Side-chain replacements in a minibinder against a DUF1844 protein

The target is a bacterial DUF1844 domain-containing protein.

Target sequence: MVEEKMSQSEMQFIQFVSMLSNSAMQHLGKFINPVTGKIEKSLEAAKATIDLLAMFKEKTKNNLTRREEETLNNSLANLQLNYADEAKREEEKPKGETKKSP

Starting binder sequence: SKLSKNFMLDQFETAREMAKDVAPDDEEAKRVERKIESLFDKLENADEEEEFIIYTEIFFEMQKMFEILYKILKNS

This is the structural model for those sequences.
Amino acid sequence: MVEEKMSQSEMQFIQFVSMLSNSAMQHLGKFINPVTGKIEKSLEAAKATIDLLAMFKEKTKNNLTRREEETLNNSLANLQLNYADEAKREEEKPKGETKKSP
Amino acid sequence: SKLSKNFMLDQFETAREMAKDVAPDDEEAKRVERKIESLFDKLENADEEEEFIIYTEIFFEMQKMFEILYKILKNS
């Protein structure tokens, strides 16, 4: 059992989840894209990234450490809340624009 | 916003726990952790434009933390 020490694999998995989750937030227009320095909103791209993480959860079922599982589950929950919030803003925004209301 | 802040706080808590497990005495990791804490303090009074800049800075410091911890694990 390797439950006593964090492995390199566990570190890489968590970092990967973090990077994908931040990418989804960037596509929700909640974070700036650090490469371009711009807000590049795409709910379609955000949804695709969230779906990708959900697929990773399914494919890794019963094969994750406790920390890996908690990190992935928490990231998905946070992303789904942020997605729903932004999707609601899209329904309520003025016609033809994507900017946020105050 | 609150949801954006909670998202980033959750990631930081995870990174903090990992740093405690992997390198509790590493000075560079401690410095990065304190920098991230300072950035969260700045968020309390930030306007919307400042929030985007601060979140970007937190993101880069988080990547730096992960790199430090990975390097330590690889060498141990």

All structures and binding effects described here are inferred by computation, not observed in experiments.

1. Q: What does the replacement S1D do at the binder's N-terminus? A: It is predicted to be helpful. Serine only grazes target K30, whereas aspartate forms salt bridges with target K30 and R89. These attractions probably outweigh the nearby negative charge of target D85. This variant becomes the working design.

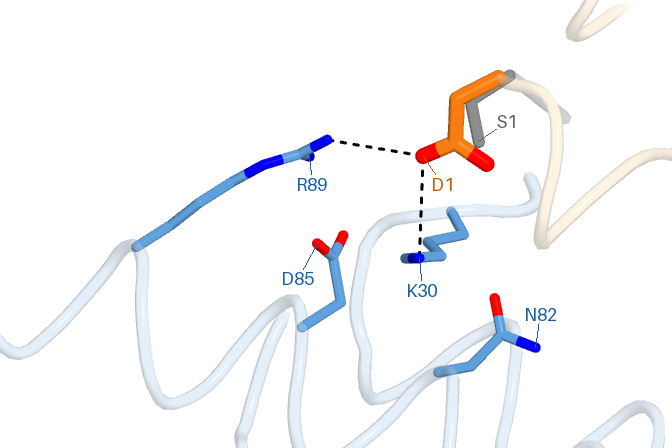
S1D, with the old side chain in gray, the new one in orange, and target K30, N82, D85 and R89 in blue. Only one of the repeated predictions is pictured each time, with dashes for its possible hydrogen bonds; a bond that most other predictions lack is treated as absent in the text.

2. Q: How do M8W and L73Y fare together? A: They come out far behind in the prediction. In the binder's first helix, W8 keeps methionine's contact with target F31 and adds N22, but neighboring binder F7 loses both. In the third helix, Y73 trades target M6 for S7 and hydrogen-bonds to the Q8 backbone. Either larger side chain could be disturbing the fit.

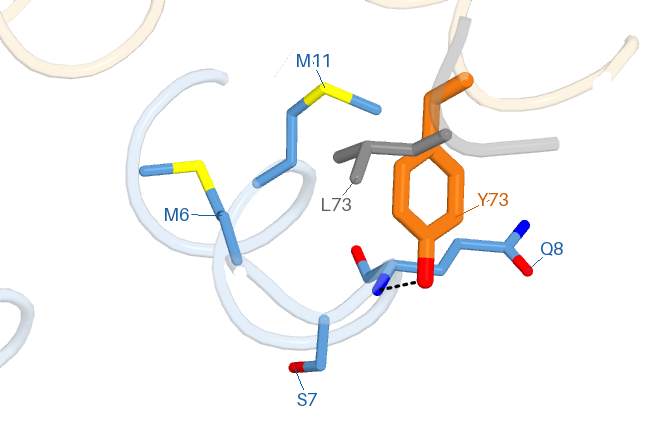
L73Y beside target M6, S7, Q8 and M11.

3. Q: What follows from combining F7H, D10K, F59E and L73I? A: The calculation strongly disfavors the set. Binder H7 and E59 each hydrogen-bond to target N22, where phenylalanines had packed. K10, like the aspartate, only skims the target, and I73 keeps leucine's partners while adding target S7. The new bonds may not repay the lost hydrophobic surface, though no replacement can be singled out.

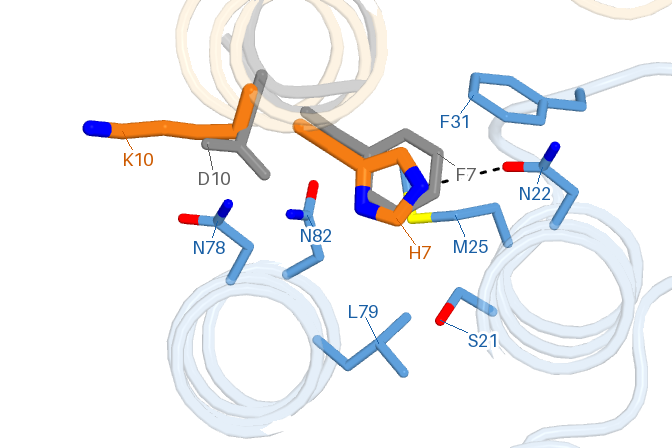
F7H and D10K with target S21, N22, M25, F31, N78, L79 and N82.

4. Q: What is the effect of L73H? A: It is predicted to be very harmful. Leucine nestles against target M6, Q8 and M11. Histidine keeps the latter two and reaches S7, but exchanges packing on M6 for a backbone hydrogen bond, and binder V22 also leaves M6. A polar ring seems a poor match for this methionine-rich patch.

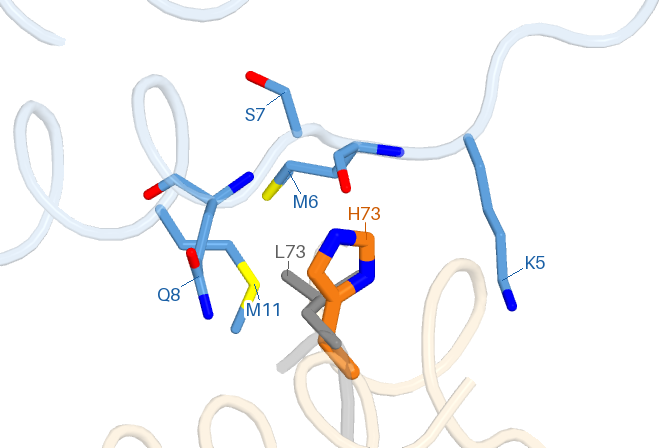
L73H near target M6, S7, Q8 and M11.

5. Q: How does F66T, in the third helix, compare with the working design? A: It comes out behind in the prediction. Phenylalanine spans target M11, I14, Q15 and S18, while threonine reaches only Q15. Its hydrogen bond there apparently cannot make up for the ring's broad coverage of the target helix.

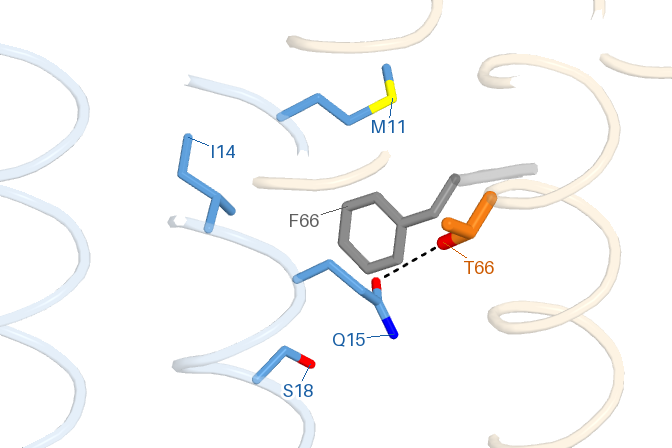
F66T with target M11, I14, Q15 and S18.

6. Q: What happens with S4Y plus F66Q? A: The pair is heavily disfavored by the calculation, and no reliable bound arrangement emerges. Binder S4 lies just within reach of target M25, K30, F31 and N82, so tyrosine may be too bulky there. Glutamine also removes the ring at binder position 66. Either could be responsible.

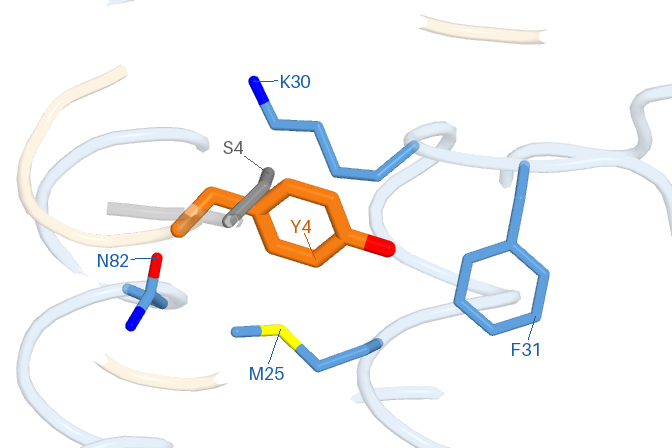
S4Y with target M25, K30, F31 and N82.

7. Q: What does Q11I do in the first helix? A: It falls far behind in the prediction, leaving the binder's placement uncertain. Binder Q11 hydrogen-bonds to target S18 and N22. Isoleucine's side chain can form neither bond, and would probably leave these polar groups covered without a partner.

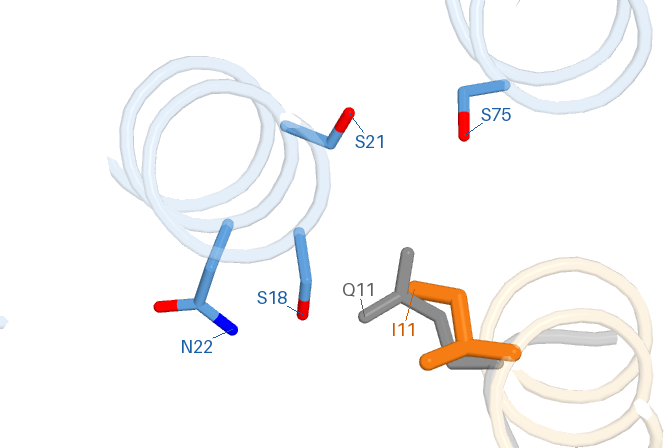
Q11I with target S18, S21, N22 and S75.

8. Q: How is L73F judged? A: The calculation strongly disfavors it. Phenylalanine retains target Q8 and M11 but, like tyrosine and histidine, swaps packing on M6 for S7. Since this ring is nonpolar, hydrophobicity alone seems insufficient, and leucine's shape probably matters too.

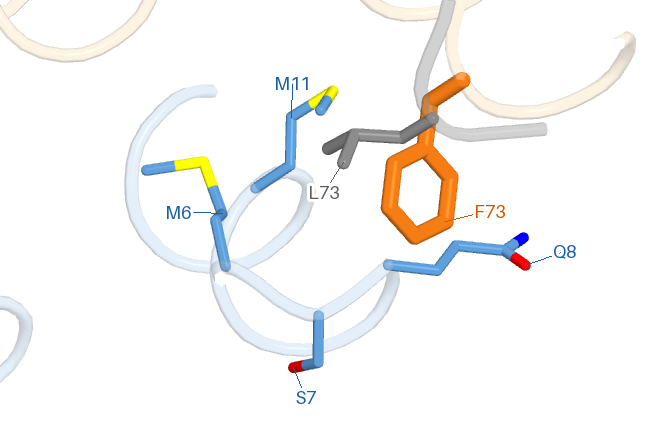
L73F beside target M6, S7, Q8 and M11.

9. Q: What comes of V22I with I53Y? A: The pair is predicted to be harmless, without a clear gain, and is not kept. Isoleucine rests on target M6 as valine did, and binder position 53 has no lasting target contact either way. Binder M18 loses target R67, suggesting that this contact is dispensable.

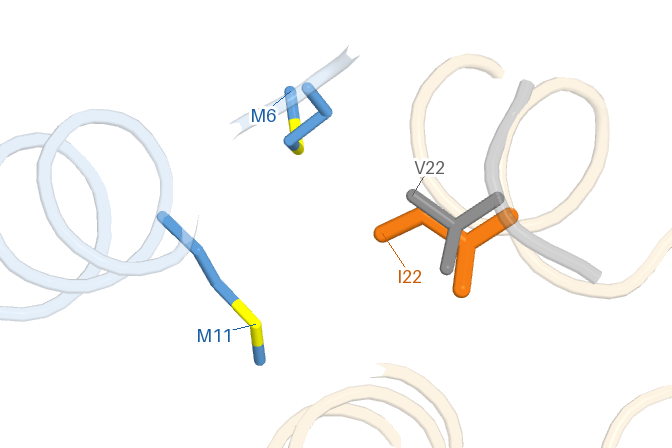
V22I with target M6 and M11.

10. Q: How does a variant with L3R, F52M, F66T and K74Q perform? A: It comes out far behind in the prediction. Binder R3 adds a salt bridge to target D85 but loses leucine's backbone hydrogen bond to N82. Where binder F52 covered target K30, F31, I32 and I39, methionine touches only I39. T66, already disfavored alone, gives up target I14 and S18, while Q74, like lysine, merely brushes Q8. Reduced packing plausibly dominates.

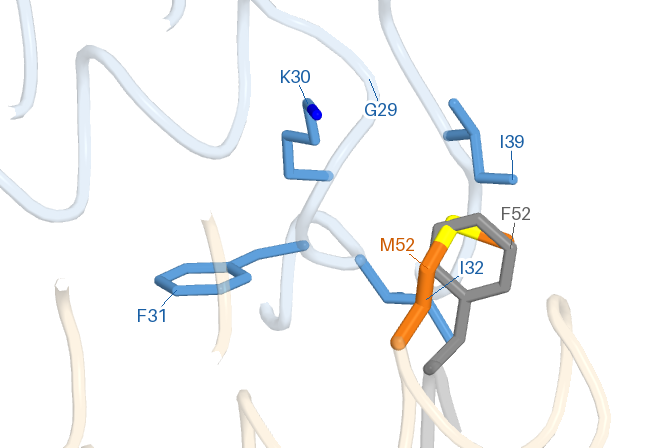
F52M with target K30, F31, I32 and I39.

11. Q: What does the calculation make of F7Q? A: It strongly disfavors the replacement and finds no dependable way to seat the binder. Binder F7 sits among target S21, N22, M25, F31 and L79. A flexible, polar glutamine probably cannot fill this partly hydrophobic pocket as the ring does.

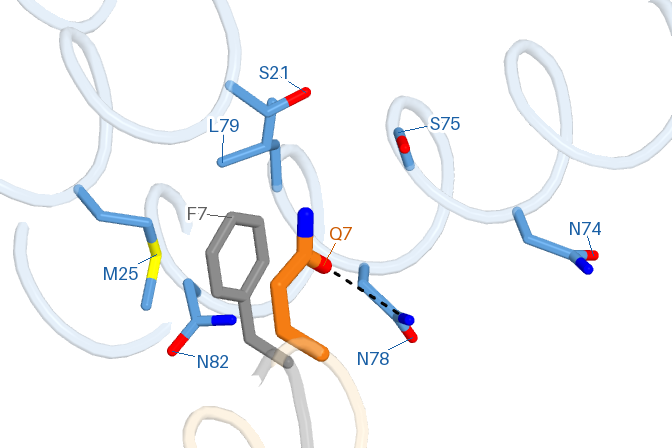
F7Q with target S21, M25, N78 and L79.

12. Q: What results from L73Q? A: It is predicted to be harmful, though less so than histidine or phenylalanine. Glutamine hydrogen-bonds to the backbone of target M6 and Q8, yet no longer packs against M6. Binder V22 also loses target M6, and binder L69 loses M11. Flexibility may soften the cost, but polar bonds again seem not to replace leucine's fit.

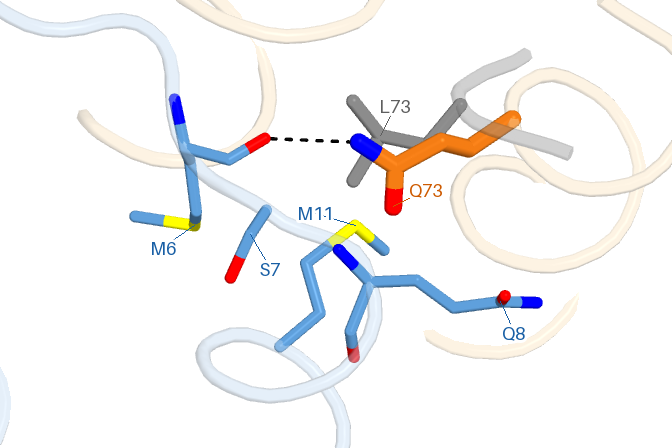
L73Q beside target M6, S7, Q8 and M11.

13. Q: How do D10S, M18R, V22A and F66K act together? A: They are predicted to be very harmful, and the complex cannot be modelled with confidence. Binder D10 hardly meets the target, but M18, V22 and F66 jointly cover target M6, M11 and I14. Putting charges on that hydrophobic patch, with arginine near target R67, is a plausible but unisolated cause.

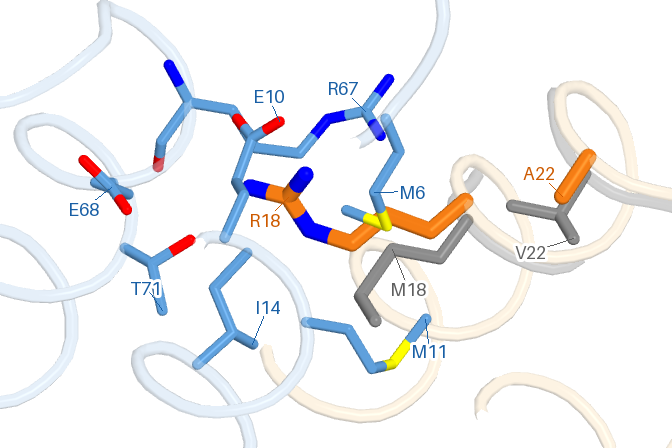
M18R and V22A, laid onto the working design's pose, with target M6, M11, I14 and R67.

14. Q: What happens with S4A plus Y70F? A: The pair is favored by the calculation. Where serine made only glancing contacts, binder A4 packs against target K30 and its backbone hydrogen-bonds to N82. Binder F70 keeps tyrosine's contacts with target M11 and Q12 and trades Q8 for Q15. Shedding hydroxyl groups may allow a snugger fit, though the credit cannot be divided. Both join S1D in the working design.

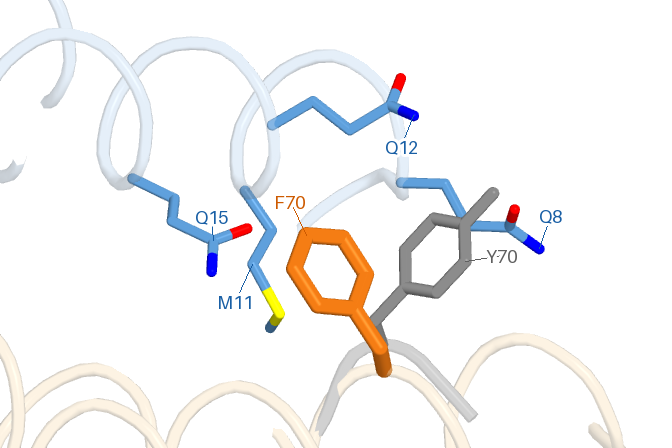
Y70F with target Q8, M11, Q12 and Q15.

15. Q: What is the effect of K5T, Y55F, T56L and K74W together? A: They come out ahead in the prediction. Binder L56 packs against target I32 and P34, where threonine only grazed I32, and W74 lies against target Q8, which lysine scarcely reached. F55 keeps tyrosine's contact with target F31, and position 5 still has no regular partner. Added nonpolar packing probably offsets the loss of binder D1's salt bridge to target R89. All four enter the working design.

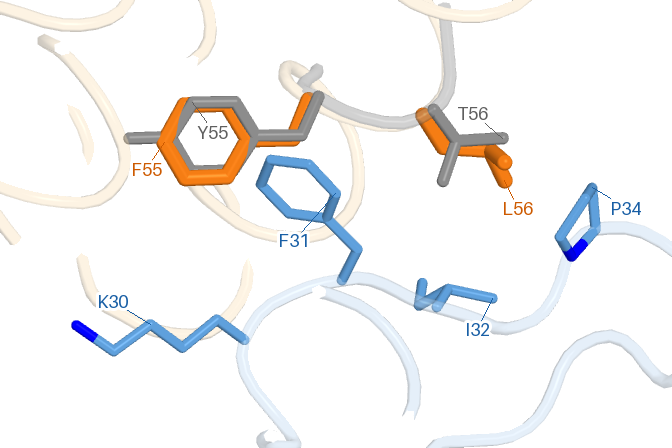
Y55F and T56L with target K30, F31, I32 and P34.

16. Q: How do F52Q and K71R fare? A: The prediction is essentially unchanged, and neither is adopted. Binder Q52 keeps target I32 and I39 while giving up K30 and P102. Position 71 has no persistent target contact before or after. A ring at binder position 52 therefore seems optional in this design.

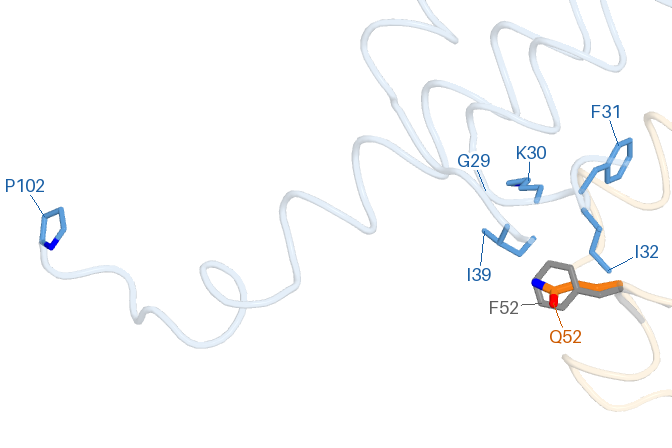
F52Q with target K30, I32, I39 and P102.

17. Q: What does F7A do to the working design? A: It is predicted to be very harmful. Alanine keeps only target N78, abandoning S21, N22, M25, F31 and L79. Binder D10 gains a hydrogen bond to target N78, which apparently cannot compensate for the emptied pocket. As with glutamine, the result points to a need for the ring's nonpolar bulk.

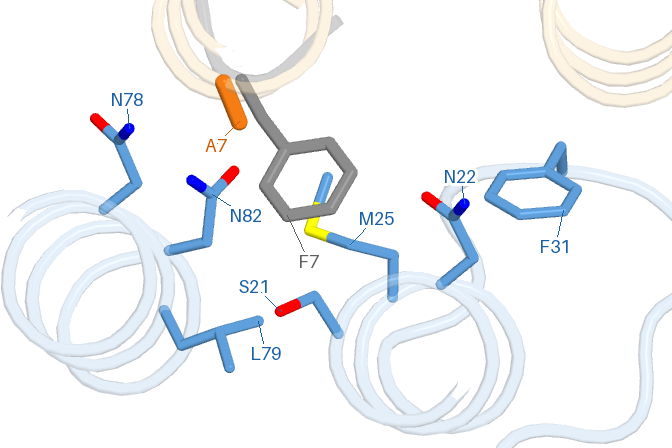
F7A with target S21, N22, M25, F31, N78 and L79.

18. Q: What follows from F52K with F59Y? A: The calculation disfavors the pair. Binder K52 loses target I32 and P102 and brings a positive charge beside K30. Y59 keeps target N22 but loses P34, and binder F7 slips off target F31. Charge repulsion or looser packing on this target loop could explain the result.

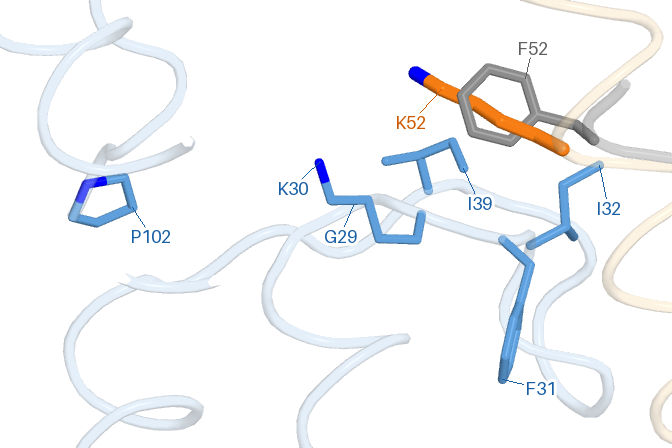
F52K with target K30, I32, I39 and P102.

19. Q: How does a variant with L3M, D21E, V22P and E49D perform? A: It lands far behind in the prediction, with no trustworthy binding position. In the working design, binder L3 packs against target L81 and D85, D21 forms a salt bridge with R67, V22 touches M6, and E49 has no stable contact. Proline may distort the first helix, but the other replacements cannot be cleared.

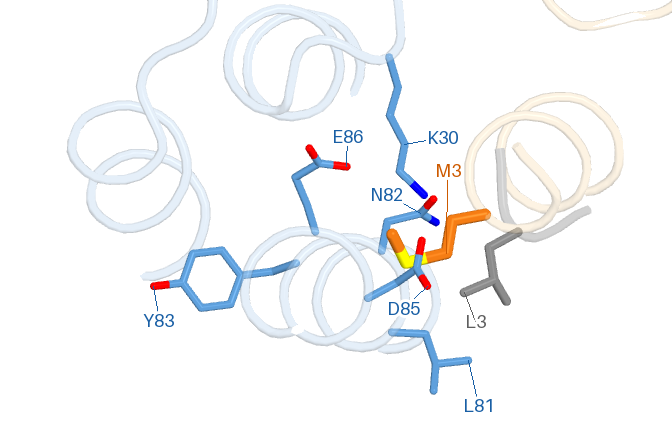
L3M, laid onto the working design's pose, with target L81, N82 and D85.

The best design overall is variant 15, carrying S1D, S4A, K5T, Y55F, T56L, Y70F and K74W. It comes out far ahead of the starting binder in the prediction, with a confidently modelled interface.

Final binder sequence: DKLATNFMLDQFETAREMAKDVAPDDEEAKRVERKIESLFDKLENADEEEEFIIFLEIFFEMQKMFEILFKILWNS

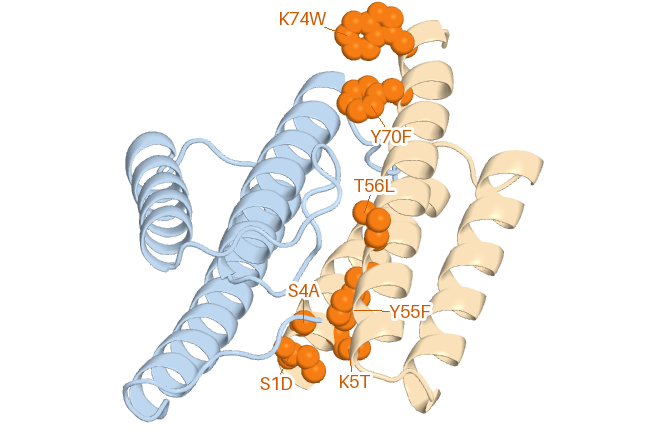
The final complex, with the target in pale blue, the binder in pale orange, and side chains that differ from the start as orange spheres.

What does this target want from a binder? The predictions favor phenylalanine at binder position 7, filling the pocket around target M25, F31 and L79, and glutamine at 11, hydrogen-bonding to target S18 and N22. Along the target's N-terminal stretch, they favor binder F66 against Q15 and S18 and binder L73 against Q8 and M11. Binder M18, V22 and L69 add hydrophobic cover around target M6, M11 and I14.

At the edges, the calculation favors aspartate at binder position 1, near target K30. With less certainty, because they arrived in groups, it also favors a small residue at 4, leucine at 56 against target I32 and P34, and aromatic side chains without hydroxyls at 55, 70 and 74.

The predictions argue against shrinking binder F7 or F66, removing the amide of Q11, or putting a ring or polar side chain at 73. New hydrogen bonds repeatedly fail to make up for lost hydrophobic packing in these models.